The target is Msr8512 protein from Mesorhizobium.

Target sequence: MTDSMLPILRQLHDADGDRARADILLRMPDAVVMTFHPVIDAACHRAGFEAGANFLAVRVSLSLAVRDGKGQPPAELAIVAEQFRIGMAEFSAGAS

Starting minibinder sequence: MSLYEELKEAFSKEFKEILEAYEKYVKKTEEFIEDEELKKELRQGLKVLKSIAQILEKSKDPEFYKAMLKVIIRYFKKLEEKVFS

Predicted structure:
């Protein structure tokens, strides 16, 4: 384990508000997400950030999906994940 | 009425009503399309919308819901442009 992975998880735990949590979730490397998704999920639920937990679940599902003969994920899941990514990014940027 | 207009008109309604409007649109539009690849894209769009609706039903954050509605409307506007281009 490296110390760099612990800081981003601590940042998520200590974040002030769901917009900050959304920004941190968007910045997480795939390796961090896949290694620590139970911890990340718990942090989202503890904060009452169900949108973050749902985003995480979609992102994990995309990463776990078996690719086709061209190395592409299932098209429906990829499109769903992209829409949630865009929506989370707009949510995180939507300060009043 | 176009798909974009139907989704926009349903914007103030629950996401379930948006899904029903899109499903009706797909069924009507398939009757007049001969391009099998375009039919597959329309059916894929319906599956995408159903998946998103199931996820959003579990999360009722109003601001995130609004952000997702904008994103979904833009996605289906682009799909409609492919159908009628």
């Amino acid at each position: 384990m490296t110390d760099s992975m612990l800081p981003i998880l601590r940042q998520l735990h200590d974040a002030d508000g769901d917009r900050a949590r959304a920004d941190i979730l968007l910045r997480m490397p795939d390796a961090v997400v896949m290694t620590f998704h139970p911890v990340i999920d718990a942090a989202c639920h503890r904060a009452g950030f169900e949108a973050g937990a749902n985003f995480l679940a979609v992102r994990v599902s995309l990463s776990l999906a078996v690719r086709d003969g061209k190395g592409q994920p299932p098209a429906e899941l990829a499109i769903v994940a992209e829409q949630f990514r865009i929506g989370m990014a707009e949510f995180s940027a939507g300060a009043s | 009425m176009s798909l974009y207009e139907e989704l926009k008109e349903a914007f103030s309604k629950e996401f379930k009503e948006i899904l029903e409007a899109y499903e009706k649109y797909v069924k009507k539009t398939e009757e007049f399309i001969e391009d099998e690849e375009l039919k597959k894209e329309l059916r894929q769009g319906l599956k995408v919308l159903k998946s998103i609706a199931q996820i959003l039903e579990k999360s009722k954050d109003p601001e995130f819901y609004k952000a997702m509605l904008k994103v979904i409307i833009r996605y289906f506007k682009k799909l409609e442009e492919k159908v009628f281009s």

Every structure and binding outcome here comes from computational prediction, not measurement.

## Design 1: Q44->L

The binder's Q44, in helix 3, rests against the target's I79. Q44->L likely makes a better binder than the starting design. L44 keeps I79 and also reaches the target's A75 and E76, while the binder's D61 gains contact with target F91. Leucine's branched, nonpolar side chain probably covers this patch of helix better than a polar amide does. This design becomes the incumbent, the best so far and the basis for further changes.

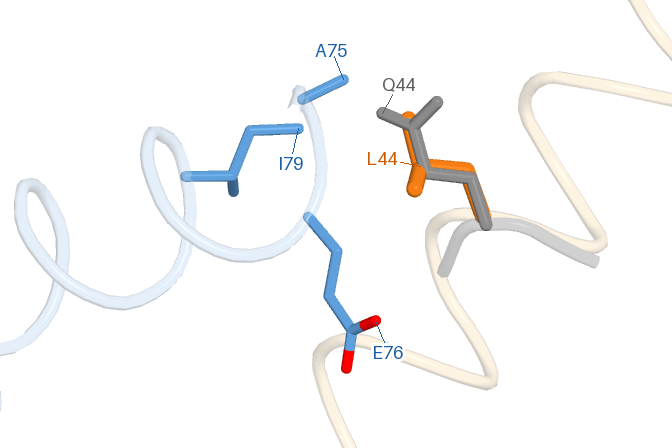
Q44->L beside target A75, E76 and I79, with the old side chain gray, the new one orange and target residues blue. The close-ups each come from a single predicted structure, whose polar contacts are dashed; some don't hold up in repeat predictions, and the text doesn't count them.

## Design 2: S51->A/V71->L

The binder's S51, in helix 3, hydrogen-bonds to target E76, and its V71, in helix 4, lies against target Q83 and I86. S51->A/V71->L is predicted to be a large regression from the incumbent. No reliable bound arrangement emerges. Alanine lacks the hydroxyl needed for the hydrogen bond, and leucine may crowd a space suited to valine, but either change could be responsible. Neither is kept.

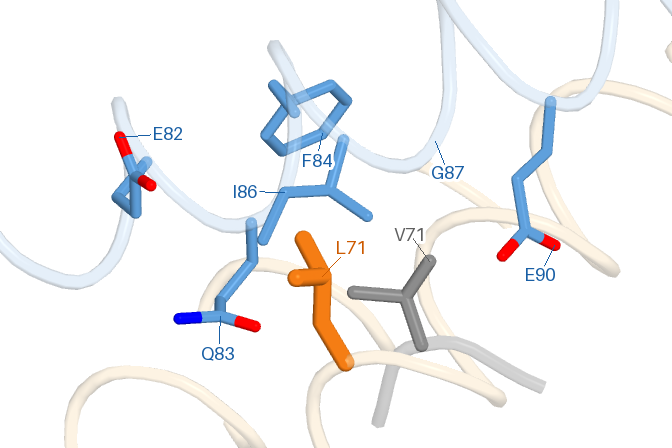
V71->L, overlaid on the earlier design's pose, near target Q83, I86 and G87.

## Design 3: L44->A

L44->A trims the binder side chain that covers target A75, E76 and I79. The computed verdict is a large loss. A44 makes no lasting contact with the target, and the binder's L56, farther along helix 3, loses target F84. Alanine is nonpolar but apparently too short to reach the patch, so L44 stays.

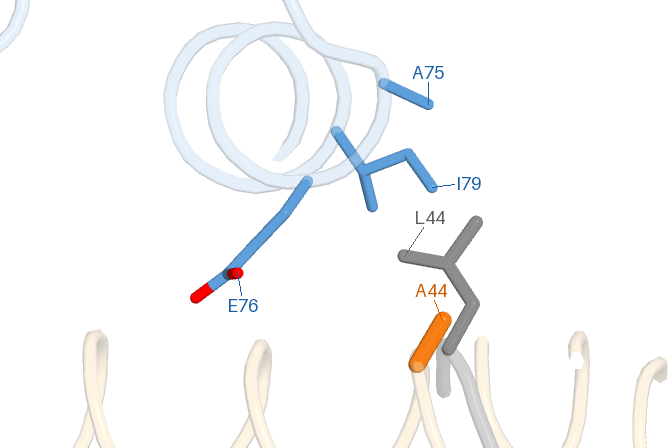
L44->A opposite target A75, E76 and I79.

## Design 4: L44->K

The same binder leucine, facing target A75, E76 and I79, now becomes a long, positively charged residue. L44->K is a predicted loss for binding. K44 still touches E76 and I79 but gives up A75, and the hydrogen bond from binder S51 to target E76 disappears. Lysine forms no salt bridge with that glutamate. Its hydrocarbon stem probably replaces only part of leucine's packing, which would explain a milder loss than with alanine. L44 is retained.

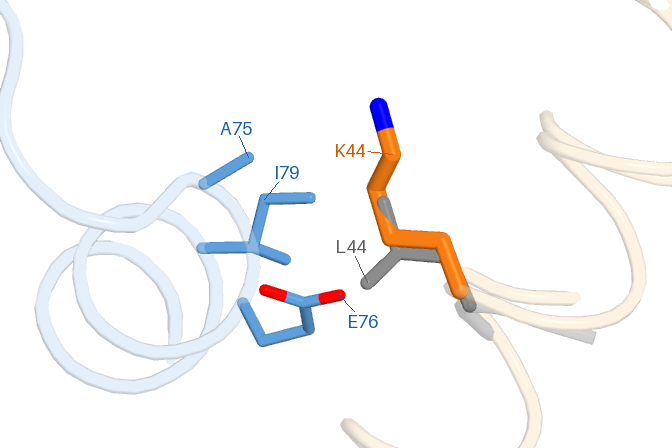
L44->K beside target A75, E76 and I79.

## Design 5: K70->R

The binder's K70, in helix 4, only grazes target E90. With K70->R in place, the binder is predicted to roughly match the incumbent. Yet R70 forms a salt bridge with E90, hydrogen-bonds to the backbone of target A95 and S96, and leans on S96. These last residues end the target chain, where mobility and exposure to water may make such bonds worth little. The incumbent stands.

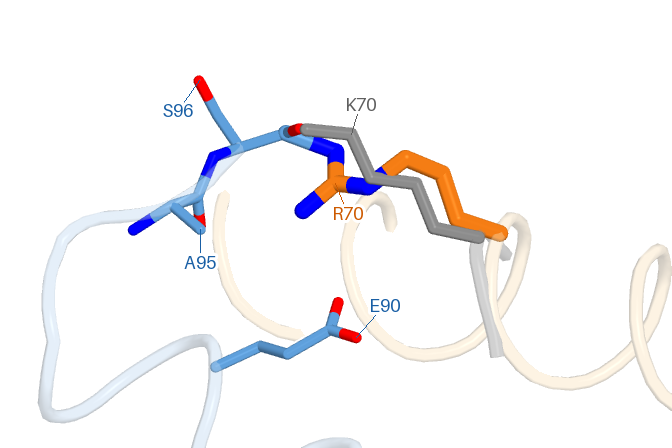
K70->R with target E90, A95 and S96.

## Design 6: K78->R

The binder's K78, later in helix 4, has no persistent partner on the target. If K78->R were made, binding would be expected to stay about the same. R78 finds no partner either, and preserving the charge at such a position probably alters little. The change is not carried forward.

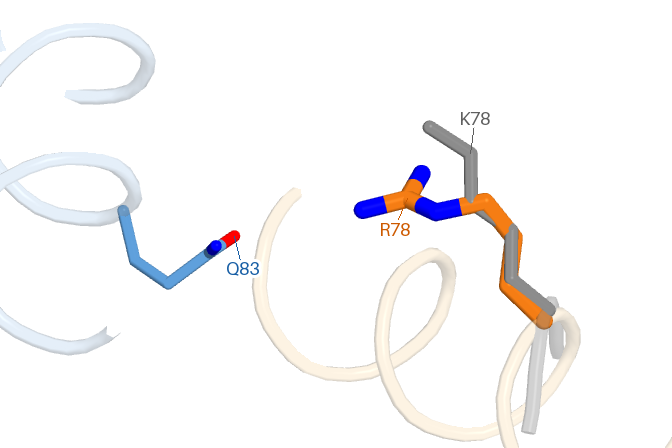
K78->R shown with target Q83.

## Design 7: L44->Y/I52->L/F64->H

In binder helix 3, L44 covers target A75, E76 and I79, and I52 meets target V80, Q83 and F84. In helix 4, F64 nestles among target A51, F84, G87, M88 and F91. L44->Y/I52->L/F64->H likely gives a far poorer binder than the incumbent. The complex can no longer be modelled with confidence. Polar histidine seems ill suited to the greasy surroundings of F64, though tyrosine's bulk or leucine's different branching could also contribute. All are discarded.

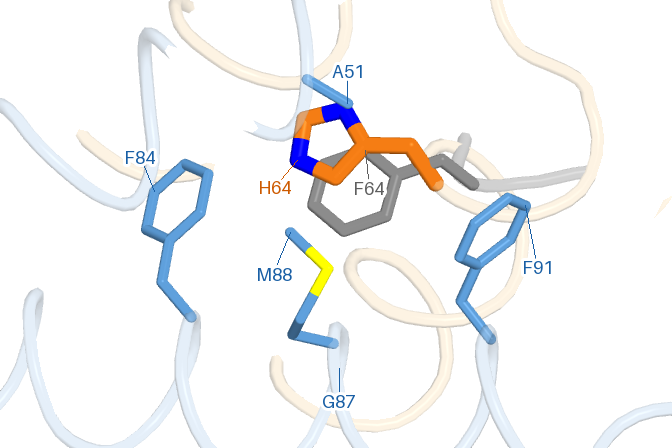
F64->H, superimposed on the earlier design's pose, among target A51, F84, G87, M88 and F91.

## Design 8: L38->K/K58->S/K70->R

In binder helix 3, L38 makes no regular target contact and K58 brushes target E50 and N54. The binder's K70 lightly touches target E90. L38->K/K58->S/K70->R is a predicted improvement on the incumbent. K38 remains out of contact, S58 only skims E50, and R70 again engages target E90, A95 and S96.

Because K70->R alone is neutral, the gain presumably involves the other changes or the combination, but the contacts do not explain how. All three changes enter the new incumbent.

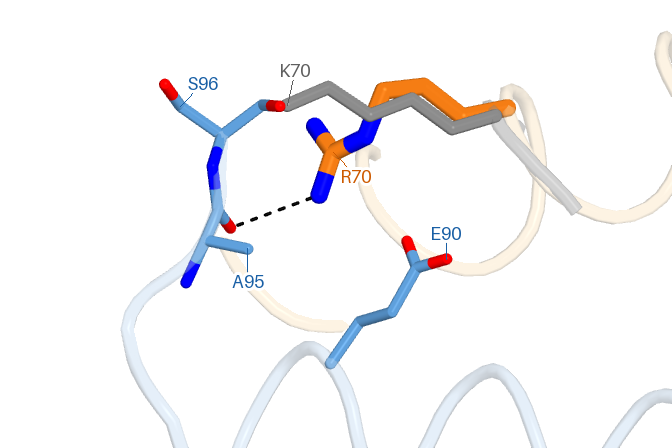
K70->R alongside target E90, A95 and S96.

## Design 9: S59->M/D61->K/M68->P

In the loop between binder helices 3 and 4, S59 grazes target E50, while D61 touches target F91 and lies near the like-charged target D18. The binder's M68, in helix 4, contacts target Q83 and F84. For S59->M/D61->K/M68->P, the computed verdict is a heavy loss. The binder has no dependable placement on the target. Proline is a natural suspect, since it lacks the backbone amide hydrogen that a helix uses for bonding. Any benefit from reversing the charge near D18 cannot be judged in this company, and the set is dropped.

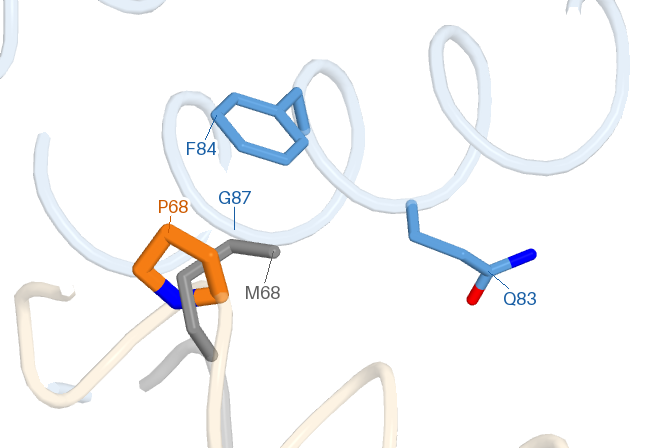
M68->P with target Q83, F84 and G87.

## Design 10: K60->Y/F64->V/R74->Y

The binder's loop residue K60 rests on target E50, its F64 sits among target A51, F84, G87, M88 and F91, and its R74, in helix 4, forms a salt bridge with target E90. K60->Y/F64->V/R74->Y is a large predicted loss for binding. The modelled complex is too uncertain to assign contacts. Valine probably underfills the space phenylalanine occupies, and tyrosine cannot replace arginine's charge, but the effects cannot be separated. The incumbent is unchanged.

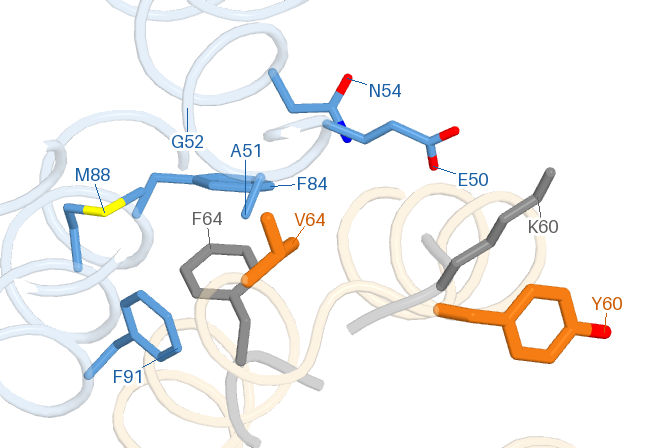
F64->V and K60->Y, placed on the earlier design's pose, with target E50, A51, F84, M88 and F91.

## Design 11: S58->I/M68->L

The binder's S58 skims target E50, and its M68 lies across target Q83 and F84. With S58->I/M68->L in place, the binder is predicted to fall far short of the incumbent. No convincing complex results. Leucine suits a helix and is nonpolar, so any harm at position 68 would probably come from its branched shape replacing flexible methionine. Isoleucine may equally be awkward at the end of helix 3. Both changes are rejected.

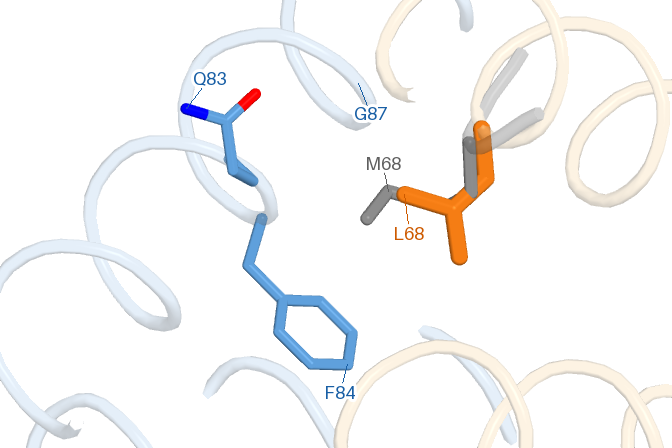
M68->L near target Q83, F84 and G87.

## Design 12: E63->G/A67->M

In binder helix 4, E63 leans on target F91, and A67 has only glancing contact with target G87, E90 and F91. E63->G/A67->M is a computed regression from the incumbent. M67 now presses against target G87, E90, A95 and S96, whereas G63 loses hold of the target. The lost F91 contact and glycine's tendency to loosen helices may outweigh the added packing, or methionine may itself fit poorly. Neither is adopted.

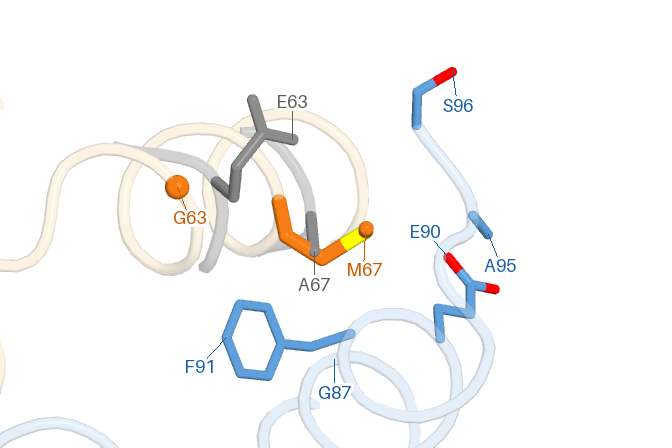
A67->M and E63->G with target G87, E90, F91, A95 and S96.

## Design 13: E23->I/S59->N

The binder's E23, in helix 2, makes no sustained target contact, and its loop residue S59 just reaches target E50. The predicted verdict on E23->I/S59->N is a gain. I23 stays off the interface, and N59 only brushes target E50, A51 and N54. Its neighbours do more: binder S58 now hydrogen-bonds to target N54, and binder K60 makes a backbone hydrogen bond with target E50.

Asparagine readily adopts turn conformations and may settle the loop into a shape that permits these bonds, although a contribution from I23 cannot be excluded. This design becomes the incumbent.

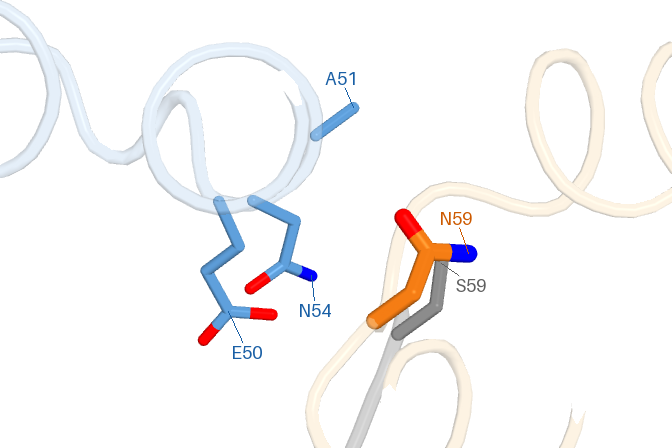
S59->N next to target E50, A51 and N54.

## Design 14: F11->D/E31->K/K60->P

The binder's F11, in helix 1, and E31, in helix 2, have no steady partners on the target. Its K60 lies against target E50 and shares a backbone hydrogen bond with it. F11->D/E31->K/K60->P is an expected loss for binding. P60 gives up both interactions, while D11 and K31 add none. Proline may be incompatible with the loop's bonding geometry, and replacing an aromatic residue with aspartate could also disturb the binder's own fold. None is kept.

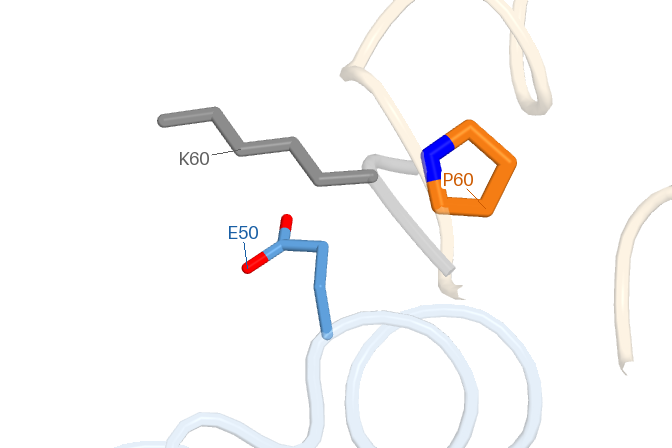
K60->P beside target E50.

## Design 15: S58->I/E63->L/R70->K

In the incumbent, binder S58 hydrogen-bonds to target N54, binder E63 touches target F91, and binder R70 bonds to the backbone of target A95 and S96. With S58->I/E63->L/R70->K in place, the binder is predicted to underperform the incumbent by a wide margin. I58 loses contact with the target, L63 still meets F91, and K70 keeps S96 but not A95.

S58->I also appears in the large loss of design 11, which casts suspicion on it, though it is never tested alone. The incumbent stays.

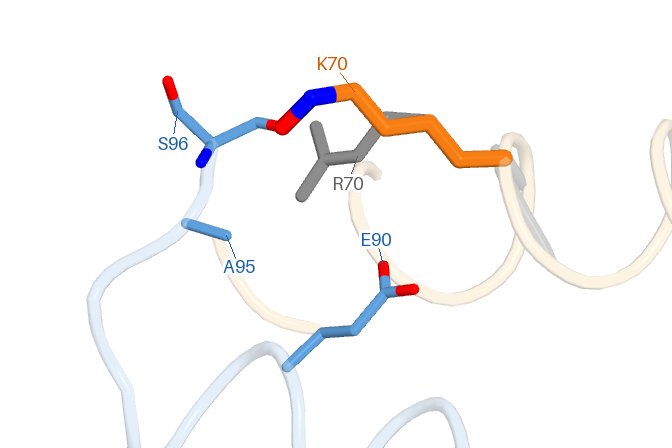
R70->K with target E90, A95 and S96.

## Design 16: L56->I

The binder's L56, in helix 3, sits against target F84. If L56->I were made, binding would be expected to suffer. I56 no longer holds that contact, and the effects spread: binder I52 also loses F84, binder K60 loses its backbone hydrogen bond with target E50, and binder M68 trades target Q83 for G87. Leucine and isoleucine are the same size, so branching closer to the backbone probably upsets the fit around F84. L56 remains.

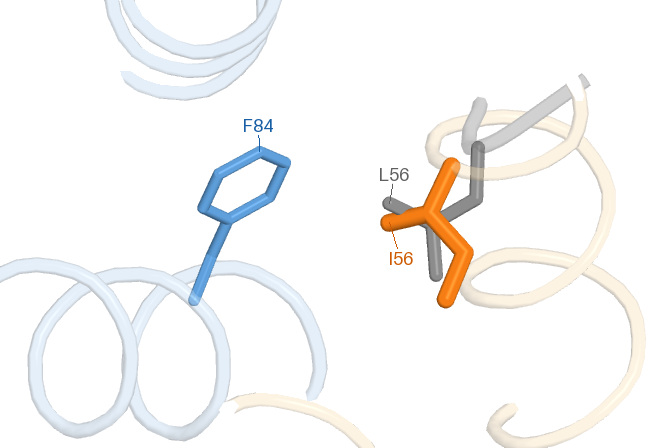
L56->I opposite target F84.

## Design 17: I52->V/N59->Q/V71->W

The binder's I52 contacts target V80, Q83 and F84, its N59 brushes target E50, A51 and N54, and its V71 meets target Q83 and I86. I52->V/N59->Q/V71->W likely yields a much poorer binder than the incumbent, and the prediction settles on no trustworthy complex. Tryptophan may be too bulky, which would fit the large loss in design 2, where V71 also grows. A smaller residue at position 52 or an altered loop could matter as well. The changes are set aside.

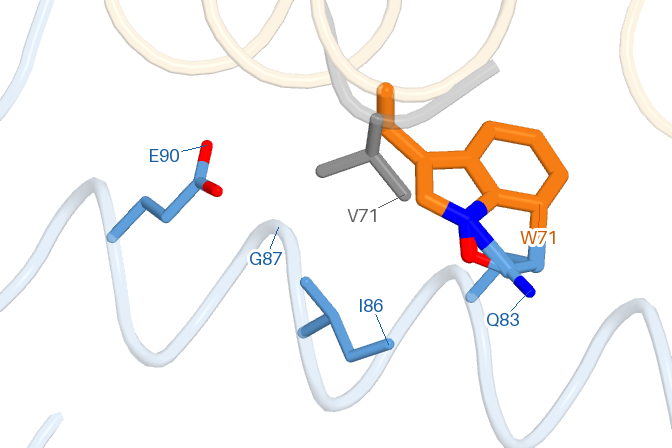
V71->W with target Q83, I86, G87 and E90.

## What the target wants from a binder

The best design overall is design 13, which carries Q44->L/L38->K/K58->S/K70->R/E23->I/S59->N. It is predicted to bind far better than the start, with a confidently modelled interface.

Final sequence: MSLYEELKEAFSKEFKEILEAYIKYVKKTEEFIEDEEKKKELRLGLKVLKSIAQILESNKDPEFYKAMLRVIIRYFKKLEEKVFS

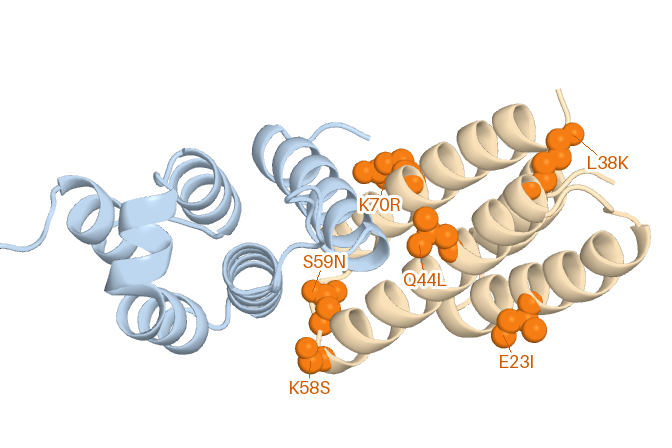
The whole final complex, with the target pale blue, the binder pale orange and side chains that differ from the start as orange spheres.

The predictions favor closely fitted nonpolar side chains on binder helices 3 and 4. The clearest evidence comes from single changes. At position 44, against target A75, E76 and I79, leucine does better than glutamine, lysine or alanine. At position 56, against target F84, it does better than isoleucine.

The binder's I52, F64 and M68 also surround target F84, and its V71 meets target Q83 and I86. Combined changes suggest keeping a large nonpolar ring at 64, isoleucine at 52, flexible methionine at 68 and compact valine at 71. Binder V48, I55 and Y75 extend this surface but are untested.

Around it, the favored design has small hydroxyl side chains at binder 51 and 58 for target E76 and N54, a loop with N59 and K60 beside target E50, and a positive R74 for target E90. Extra bonds to the end of the target chain bring no predicted gain alone. The predictions argue against shrinking or charging position 44 and, less directly, against added bulk at 71, isoleucine at 58, glycine at 63 and proline at 60 or 68.